Target, the bacterial phosphate import ATP-binding protein PstB: MNSAVRINDLCVCFGQQQVLHNVRLEAPGRGITVLAGRSGSGKTTLLRALNRLNETFFHCRTSGVVELDLGRGLEAIYPAPGVNVRSLAQLRRLVGMVFQTPNVLPVSVERNLALPLEVVAGLSEKERGRKTEAALMSVGLWEEVKDRLDMPAERLSGGQQQRLCLARALALEPAMLLLDEPTASLDVHATAEIEELLLRLACEYPLLVVSHNPEQAVRLGERLVIMVDGHVRQVFERGQVDGEAVARALADAD

Starting design, a 90-residue minibinder: SLAELIRIFKTWLRQLRAQARQFQRQGGGFDFDFFFGDDDDDDDDFDFDDFNLPFFDDDGDNEDLYQLYEGLLNFIILFNLIKEALERRR

Predicted starting complex, target first:
């Protein structure tokens, strides 16, 4: 079994506040791993540790080992004596992230994809057009926007904006995706569309999803990690993800 | 072009700054002006190092602050990607 994520003894502190306590975790090379827990459980901080976003905060200190398969086997992503790591930009290109709030650029639908393709990937105008179409198709948005690619992205529905954010990450050809409460701001129909899309993407990518919704965790999770107060409390593996067991685990975490 | 990209990112940063100032006026408890600095847009000097955010990870207690942080984090990711790519082209 090939792991895409391997974490050993991960601790994360912000000033005097320790948020993650000796976290140990593995996630497989494909499929959805759900990080679940109540507010304050550390699940978002754990997700942010995988692309080193915690370091944007005051007095962040990280210890332990985080290894990701970014296309050439597991490699460490945090610097340590004798350990060379990718630049933050390289890491964050390969580890795509989608947030709860769909944060589209204040430009057209087309330019939300063409801009990163032009600047980051250095593609010609023809190549950008082809990749833009492919990215929009991969998230099921192409048929909805192909006749209005120049419309402002902010006029899209929240669900469409979220798919555009996914398309933007996918256009840069990541090794994995991190999704932080990707449907929490969406209505029931848009939620169902995003969940179906994530299940499809999971056939090609390892996905790590933070969710506080037990029913969603069961619907999506091939593996489910229950977090309590910065600790991994329990892990449900494939075939063990059961709605009553998960609900009990989340209730007992209080 | 580079000038167009800088203008788009300055617009986005200005929107984020406006949101942060609104949050502060509502009694949010953080001084985001310290992290953004003054809105000086004559060159490309907003540096990734200028974003040194107070820790916030409690997504249940202050939804407006959480959303602002998500906008800032997304901006940092994209800006970091763009800055490195442009430096490789020089």
């Amino acid at each position: 079994m090939n792991s895409a994520v391997r974490i050993n003894d991960l601790c994360v502190c912000f000033g005097q506040q320790q948020v993650l306590h000796n976290v140990r975790l593995e996630a497989p090379g494909r499929g959805i791993t759900v990080l679940a827990g109540r507010s304050g459980s550390g699940k978002t901080t754990l997700l942010r540790a995988l692309n080193r976003l915690n370091e944007t905060f005051f007095h962040c200190r990280t210890s332990g080992v985080v290894e990701l398969d970014l296309g050439r086997g597991l490699e460490a992503i945090y610097p340590a004596p004798g350990v060379n790591v990718r630049s933050l930009a390289q890491l964050r290109r390969l580890v795509g992230m989608v947030f709860q709030t769909p944060n589209v650029l204040p430009v057209s639908v087309e330019r939300n994809l063409a801009l990163p393709l032009e600047v980051v990937a250095g593609l010609s105008e023809k190549e950008r057009g082809r990749k833009t179409e492919a990215a929009l198709m991969s998230v099921g948005l192409w048929e909805e926007v192909k006749d209005r690619l120049d419309m402002p992205a902010e006029r899209l529905s929240g669900g469409q904006q979220q798919r555009l954010c996914l398309a933007r990450a996918l256009a840069l050809e990541p090794a994995m995706l991190l999704l932080d409460e990707p449907t929490a701001s969406l209505d029931v129909h848009a939620t169902a569309e995003i969940e179906e899309l994530l299940l499809r993407l999971a056939c090609e990518y390892p996905l790590l999803v933070v969710s506080h919704n037990p029913e969603q965790a069961v619907r999506l999770g091939e593996r489910l990690v229950i977090m309590v107060d910065g600790h991994v409390r329990q892990v449900f593996e494939r075939g063990q993800v059961d709605g009553e067991a998960v609900a009990r685990a989340l209730a007992d975490a209080d | 072009s580079l000038a167009e990209l800088i203008r788009i990112f300055k617009t986005w940063l200005r929107q984020l700054r406006a949101q942060a100032r609104q949050f502060q006026r509502q009694g949010g408890g953080f001084d985001f002006d310290f992290f953004f600095g003054d809105d000086d847009d004559d060159d490309d000097d907003f540096d990734f190092d200028d974003f040194n955010l107070p820790f916030f990870d409690d997504d249940g207690d202050n939804e407006d602050l959480y959303q602002l942080y998500e906008g800032l984090l997304n901006f940092i990711i994209l800006f970091n990607l763009i800055k490195e790519a442009l430096e490789r082209r020089r």

The binder's third helix lay across target L53, F57, A89, R92 and F99–N103. Its first helix met target L105–V107 and R111–V119, and a loop reached target F14, Q17, V19 and T56–F58. All structures and binding changes were computed, and none was measured in the laboratory.

## Mutant 1: L81→I

Binder L81, in the third helix, contacted target A89, R93 and V120. The short version for L81→I: likely better binding, which made it the current lead. I81 rested against target R92 and R93, and binder T11 gained contact with target P106. The branched side chain may have fitted better against the aliphatic stems of the arginines.

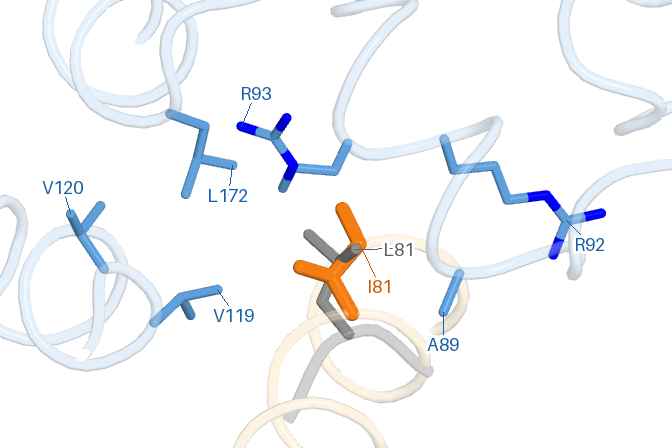
L81→I near target A89, R92, R93 and V120, with the old side chain gray, the new one orange and target residues blue. Only one of the repeated predictions is pictured each time, with dashes for its possible hydrogen bonds; the text goes by what most predictions agree on, which may be fewer bonds.

## Mutant 2: R89→K

Binder R89, ending the third helix, hydrogen-bonded to the backbone of target E118. R89→K was predicted to leave the interaction essentially unchanged and was not kept. Lysine bonded to the backbone of target E118 and V119, suggesting that either long, basic donor served.

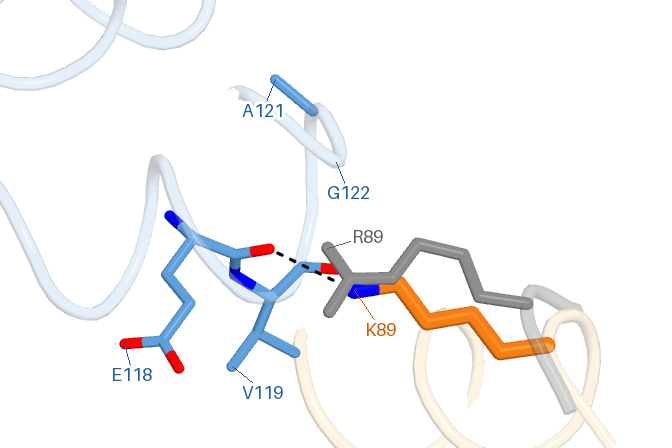
R89→K beside target E118 and V119.

## Mutant 3: F55→Q + N80→K

Binder loop residue F55 lay against target F14, Q17, V19 and F57, while N80 hydrogen-bonded to the backbone of target A89. In this mutant, predicted recognition of the target was poorer, and it was dropped. Q55 retained only target F14, and K80 lost the hydrogen bond. Either change could have been responsible.

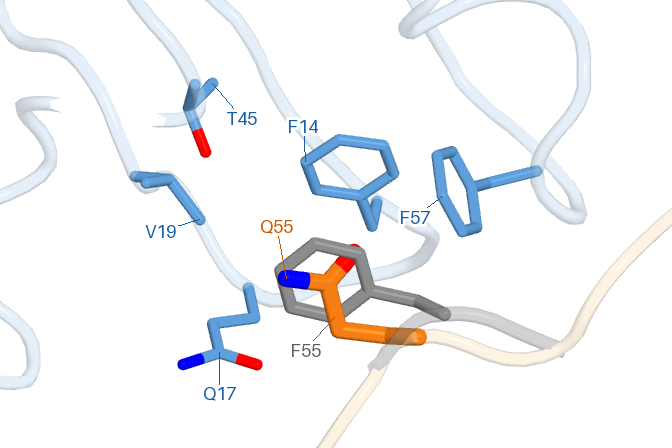
F55→Q near target F14, Q17, V19 and F57.

## Mutant 4: F56→Y + L73→K

Binder loop residue F56 grazed target R48 and F57, and L73, in the third helix, nestled among target L53, F57 and F99. Of the current lead and this mutant, the better predicted binder was the lead, by a wide margin. Y56 made little contact. K73 brought a positive charge into a hydrophobic patch and close to target R48, a plausible cause that was not tested alone.

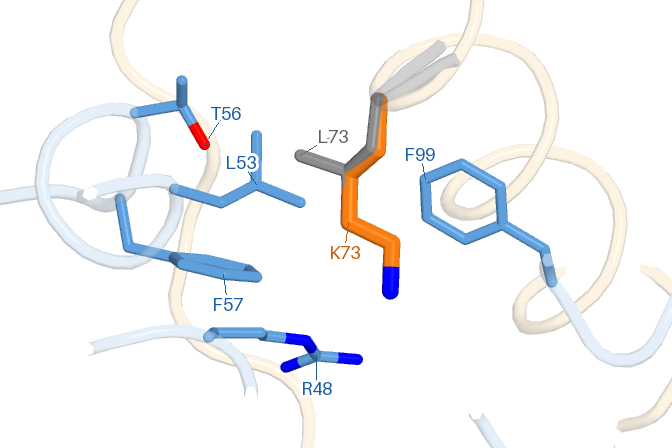
L73→K among target R48, L53, F57 and F99.

## Mutant 5: F55→L + F56→Y + E70→R

Binder F55 and F56 again changed, together with third-helix E70, which contacted target F99–T101 and hydrogen-bonded to the Q100 and T101 backbone and to T101 itself. In short, binding was likely worse, and the lead stayed. L55 kept only target F14, and Y56 bonded to target R48. R70 replaced a like-charge approach to target D180 with a salt bridge, but lost the backbone bonds, which may have mattered more.

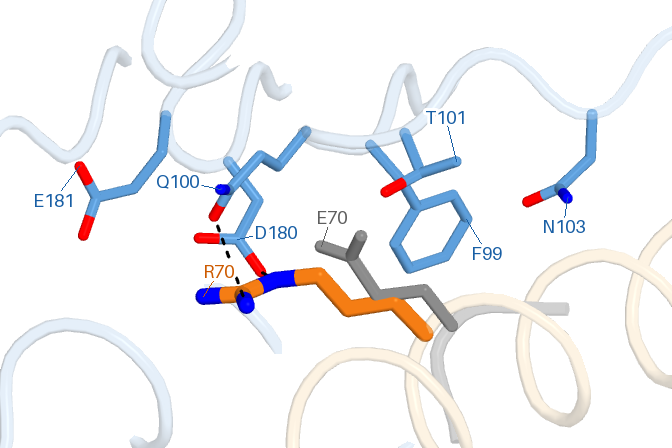
E70→R near target F99, Q100, T101 and D180.

## Mutant 6: L5→V + N52→G + L53→I

Binder L5, in the first helix, touched target L115. In the loop, N52 touched target F58, and L53 contacted target F57 and paired with the T56 and F58 backbone. These mutations had little predicted effect on the interaction and were not kept. V5 and G52 made only faint contact, while I53 preserved the backbone pairing, which probably depended little on the side chain.

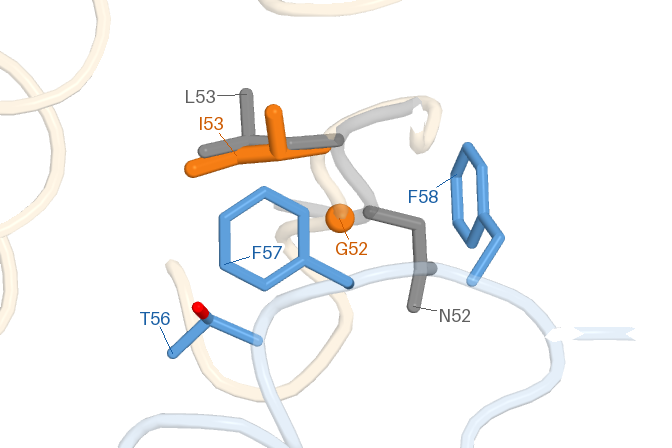
L53→I and N52→G beside target T56, F57 and F58.

## Mutant 7: T11→W

Binder T11, in the first helix, touched target P106. With T11→W, predicted recognition was about the same, and the lead stayed. W11 also met the proline, but binder W12 lost it, so the added ring may merely have traded one contact for another.

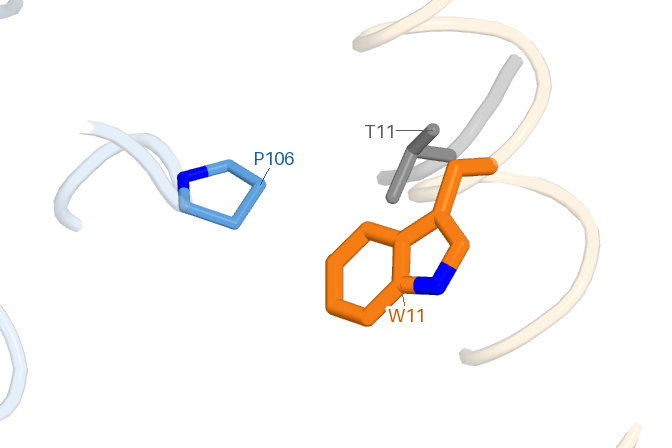
T11→W beside target P106.

## Mutant 8: W12→Y + N52→I + F55→L

Binder W12 covered target L105 and P106, N52 touched target F58, and F55 occupied the patch around target F14. Neither this mutant nor the current lead was clearly the better predicted binder, so the lead remained. Y12 and I52 kept their predecessors' partners. L55 again reached only target F14, suggesting that the ring's wider contacts were dispensable, at least in this combination.

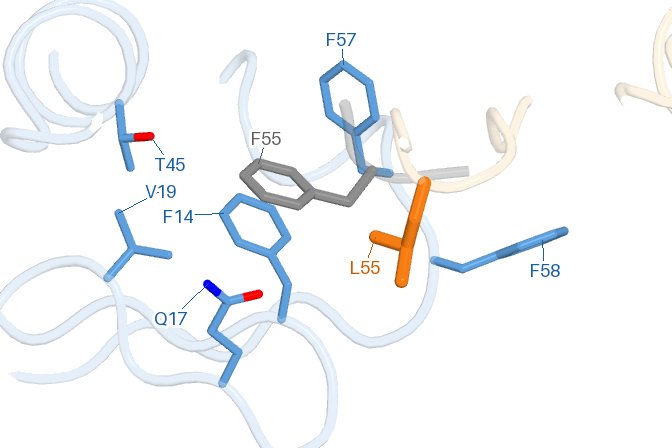
F55→L near target F14, Q17, V19 and F57.

## Mutant 9: E4→V + F55→H + E70→I

Binder E4, in the first helix, formed a salt bridge with target R111, F55 lay by target F14, and E70 bonded to target Q100 and T101. The short version: likely far worse binding, and the mutant was discarded. The complex could not be modelled reliably, so new contacts were unknown. Removing both carboxylates offered a possible explanation, but histidine could also have contributed.

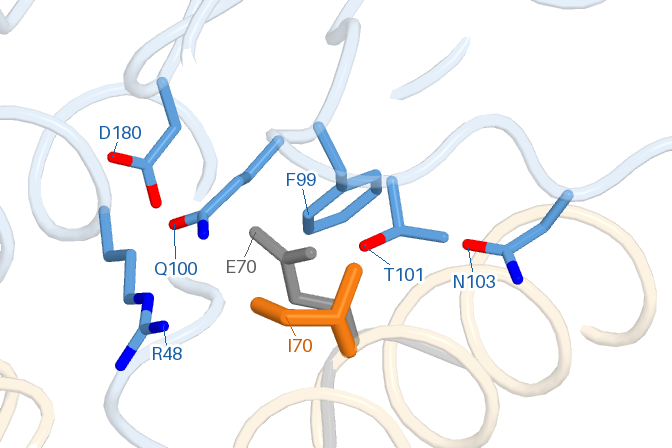
E70→I with target F99, Q100, T101 and D180.

## Mutant 10: I8→V + Q67→E

Binder I8, in the first helix, contacted target V107, and Q67, in the third, brushed target T101. The pair was predicted to strengthen the interaction and became the current lead. V8 reached both target P106 and V107, E67 sat against target T101, and binder S1 and E4 gained contacts with target E118 and L115, respectively. The smaller valine may have let the helix settle closer, although the mutations were not separated.

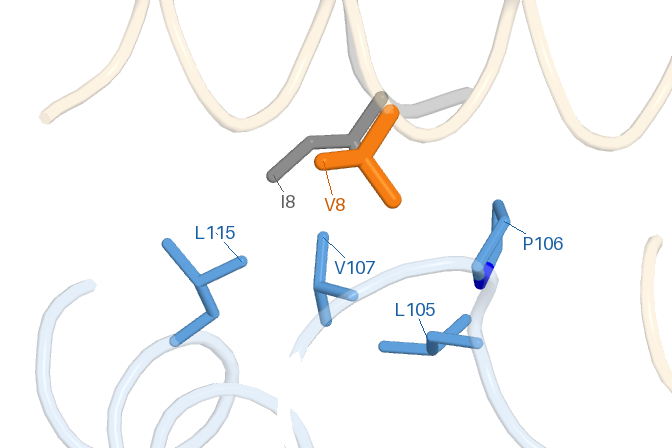
I8→V near target L105, P106, V107 and L115.

## Mutant 11: S1→M + N74→D + I82→Y

The backbone of binder S1 bonded to target E118. In the third helix, N74 contacted target F99 and N103, and I82 only skimmed target V119 and V120. Predicted recognition was better in this mutant, which became the current lead. M1 lay against target E118 and V119, D74 added a hydrogen bond to target N103, and Y82 covered target P116 and V120. Binder Q15 also bonded to target E154. Both broader nonpolar contact and the new bonds may have helped.

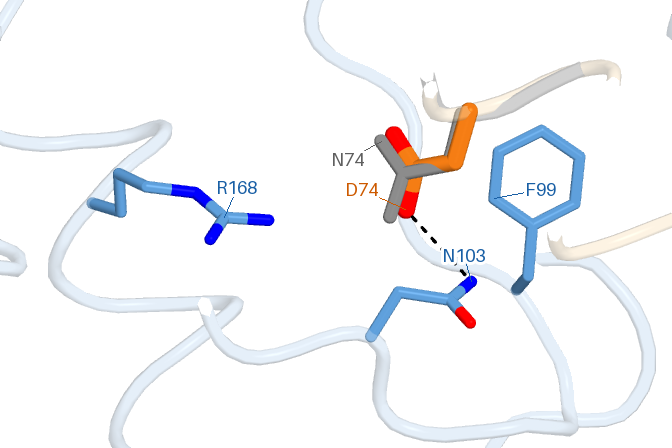
N74→D near target F99, N103 and R168.

## Mutant 12: L5→V + N80→S

Binder L5 now touched target V119, while N80 contacted target L88 and bonded to R92 and the A89 backbone. Between the current lead and this mutant, predicted binding favored neither, and the lead stayed. V5 kept its contact, whereas S80 lost the hydrogen bonds, which suggested that they contributed little.

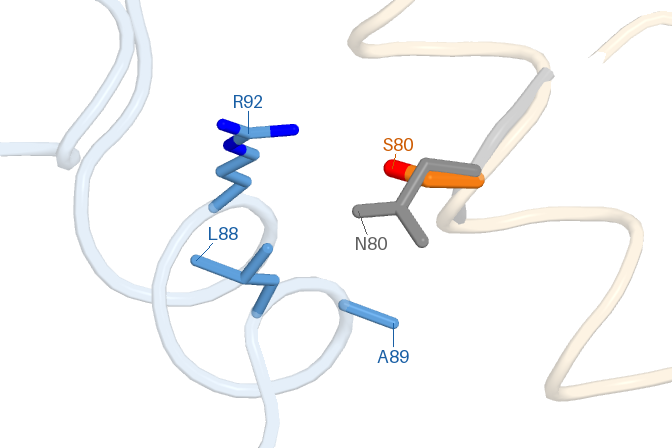
N80→S near target L88, A89 and R92.

## Mutant 13: E70→A + Y82→N

Binder E70 held its hydrogen bonds to target Q100 and T101, and Y82 covered target P116 and V120. In brief, binding was likely much worse, and the mutant was rejected. A70 touched only target F99, and N82 scarcely reached the target. Losing the polar network and the aromatic cover together probably explained the drop, in unknown proportions.

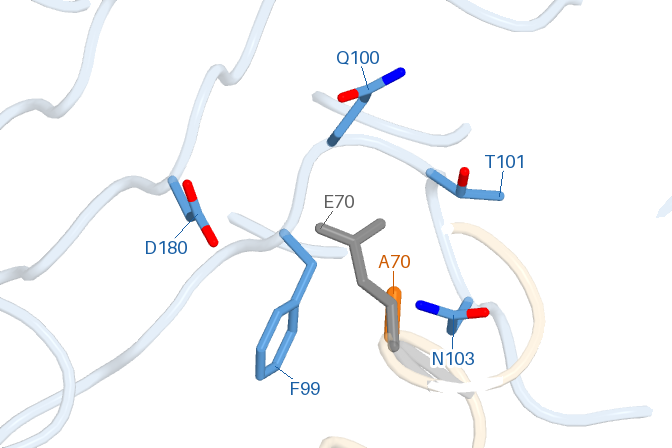
E70→A near target F99, Q100 and T101.

## Mutant 14: R88→K

Binder R88, late in the third helix, made marginal contact with target Q90. R88→K was predicted to leave the interaction much as it was and was not adopted. K88 was equally peripheral and kept the charge, so little had changed at the interface.

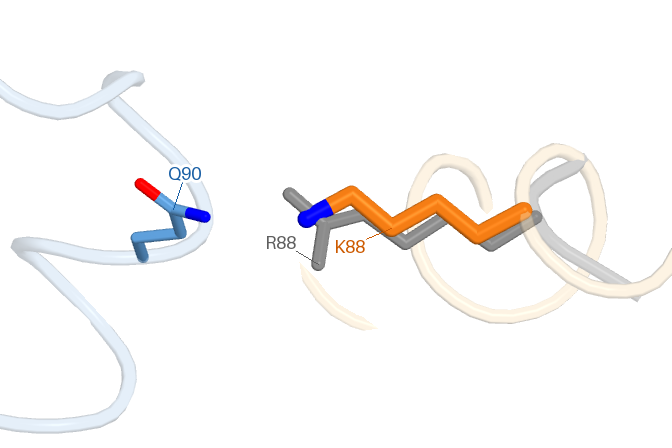
R88→K beside target Q90.

## Mutant 15: I76→R + L86→A

In the binder's third helix, I76 touched target T56 and L86 touched target V119. Predicted recognition was intact but no better, and the lead remained. Both replacements made only faint contact. Gains elsewhere, including binder V8 with target L115 and binder L53 with target T56, may have compensated.

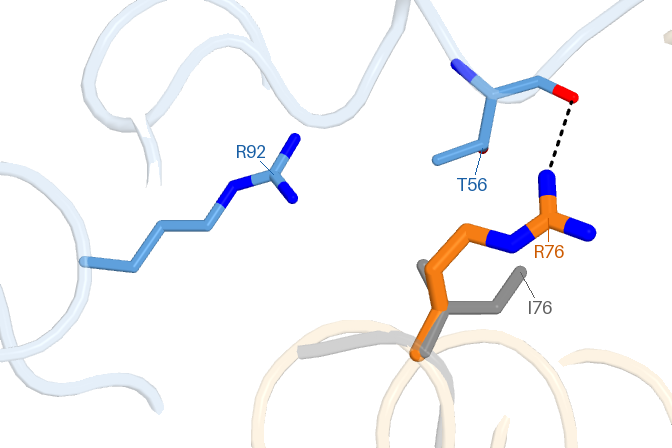
I76→R near target T56 and R92.

## Mutant 16: F55→Y

Binder F55 still lay against target F14, Q17, V19 and F57. Of the current lead and F55→Y, neither was predicted to bind clearly better, and phenylalanine was retained. Y55 gained a hydrogen bond to target T45 but lost contact with target F57, changes that may have cancelled.

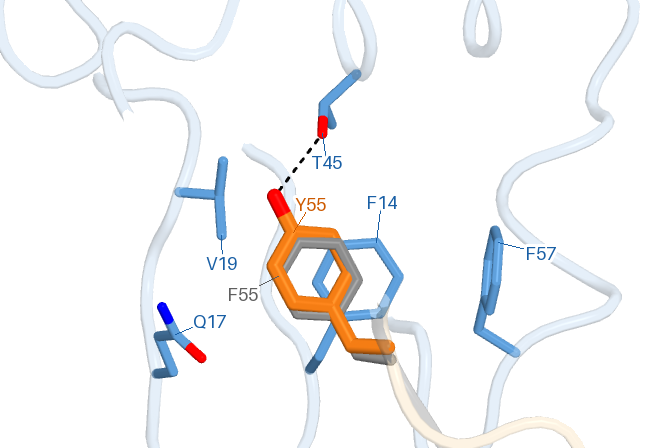
F55→Y near target F14, Q17, V19, T45 and F57.

## Final design and site preferences

The best design was mutant 11, carrying S1→M + I8→V + Q67→E + N74→D + L81→I + I82→Y. It was predicted to bind far better than the starting design, with a confidently modelled interface.

Final sequence: MLAELIRVFKTWLRQLRAQARQFQRQGGGFDFDFFFGDDDDDDDDFDFDDFNLPFFDDDGDNEDLYELYEGLLDFIILFNIYKEALERRR

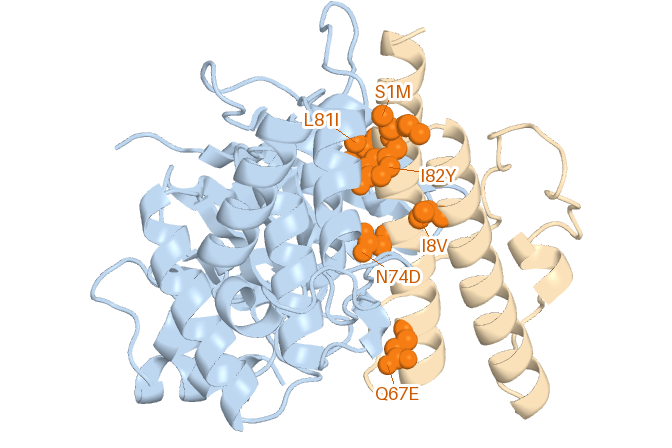
The final complex, with the target pale blue, the binder pale orange and side chains that differ from the start as orange spheres.

The predictions favored a third helix combining polar anchors with hydrophobic contacts. At binder position 70, they favored glutamate bonded to target Q100 and T101, despite nearby target D180. Every mutant replacing it fared worse, although each carried other changes. They also favored leucine at 73 against target L53, F57 and F99, and isoleucine at 81 against target R92 and R93, the only gain traced to a single mutation.

As groups, they favored valine at binder position 8 by target P106 with glutamate at 67 by target T101, and methionine at 1 and tyrosine at 82 over the target P116–V120 stretch with aspartate at 74 by target N103. Position 55 accepted phenylalanine, tyrosine or, in one combination, leucine, while positions 5, 11, 12, 52, 53, 76, 86, 88 and 89 tolerated the substitutions tried, and 80 tolerated serine.

On the evidence of combined mutations, the predictions argued against removing the carboxylate at binder position 70, placing a positive charge at 73 near target R48, or putting a small polar residue at 82. An added salt bridge or hydrogen bond did not by itself ensure better predicted binding.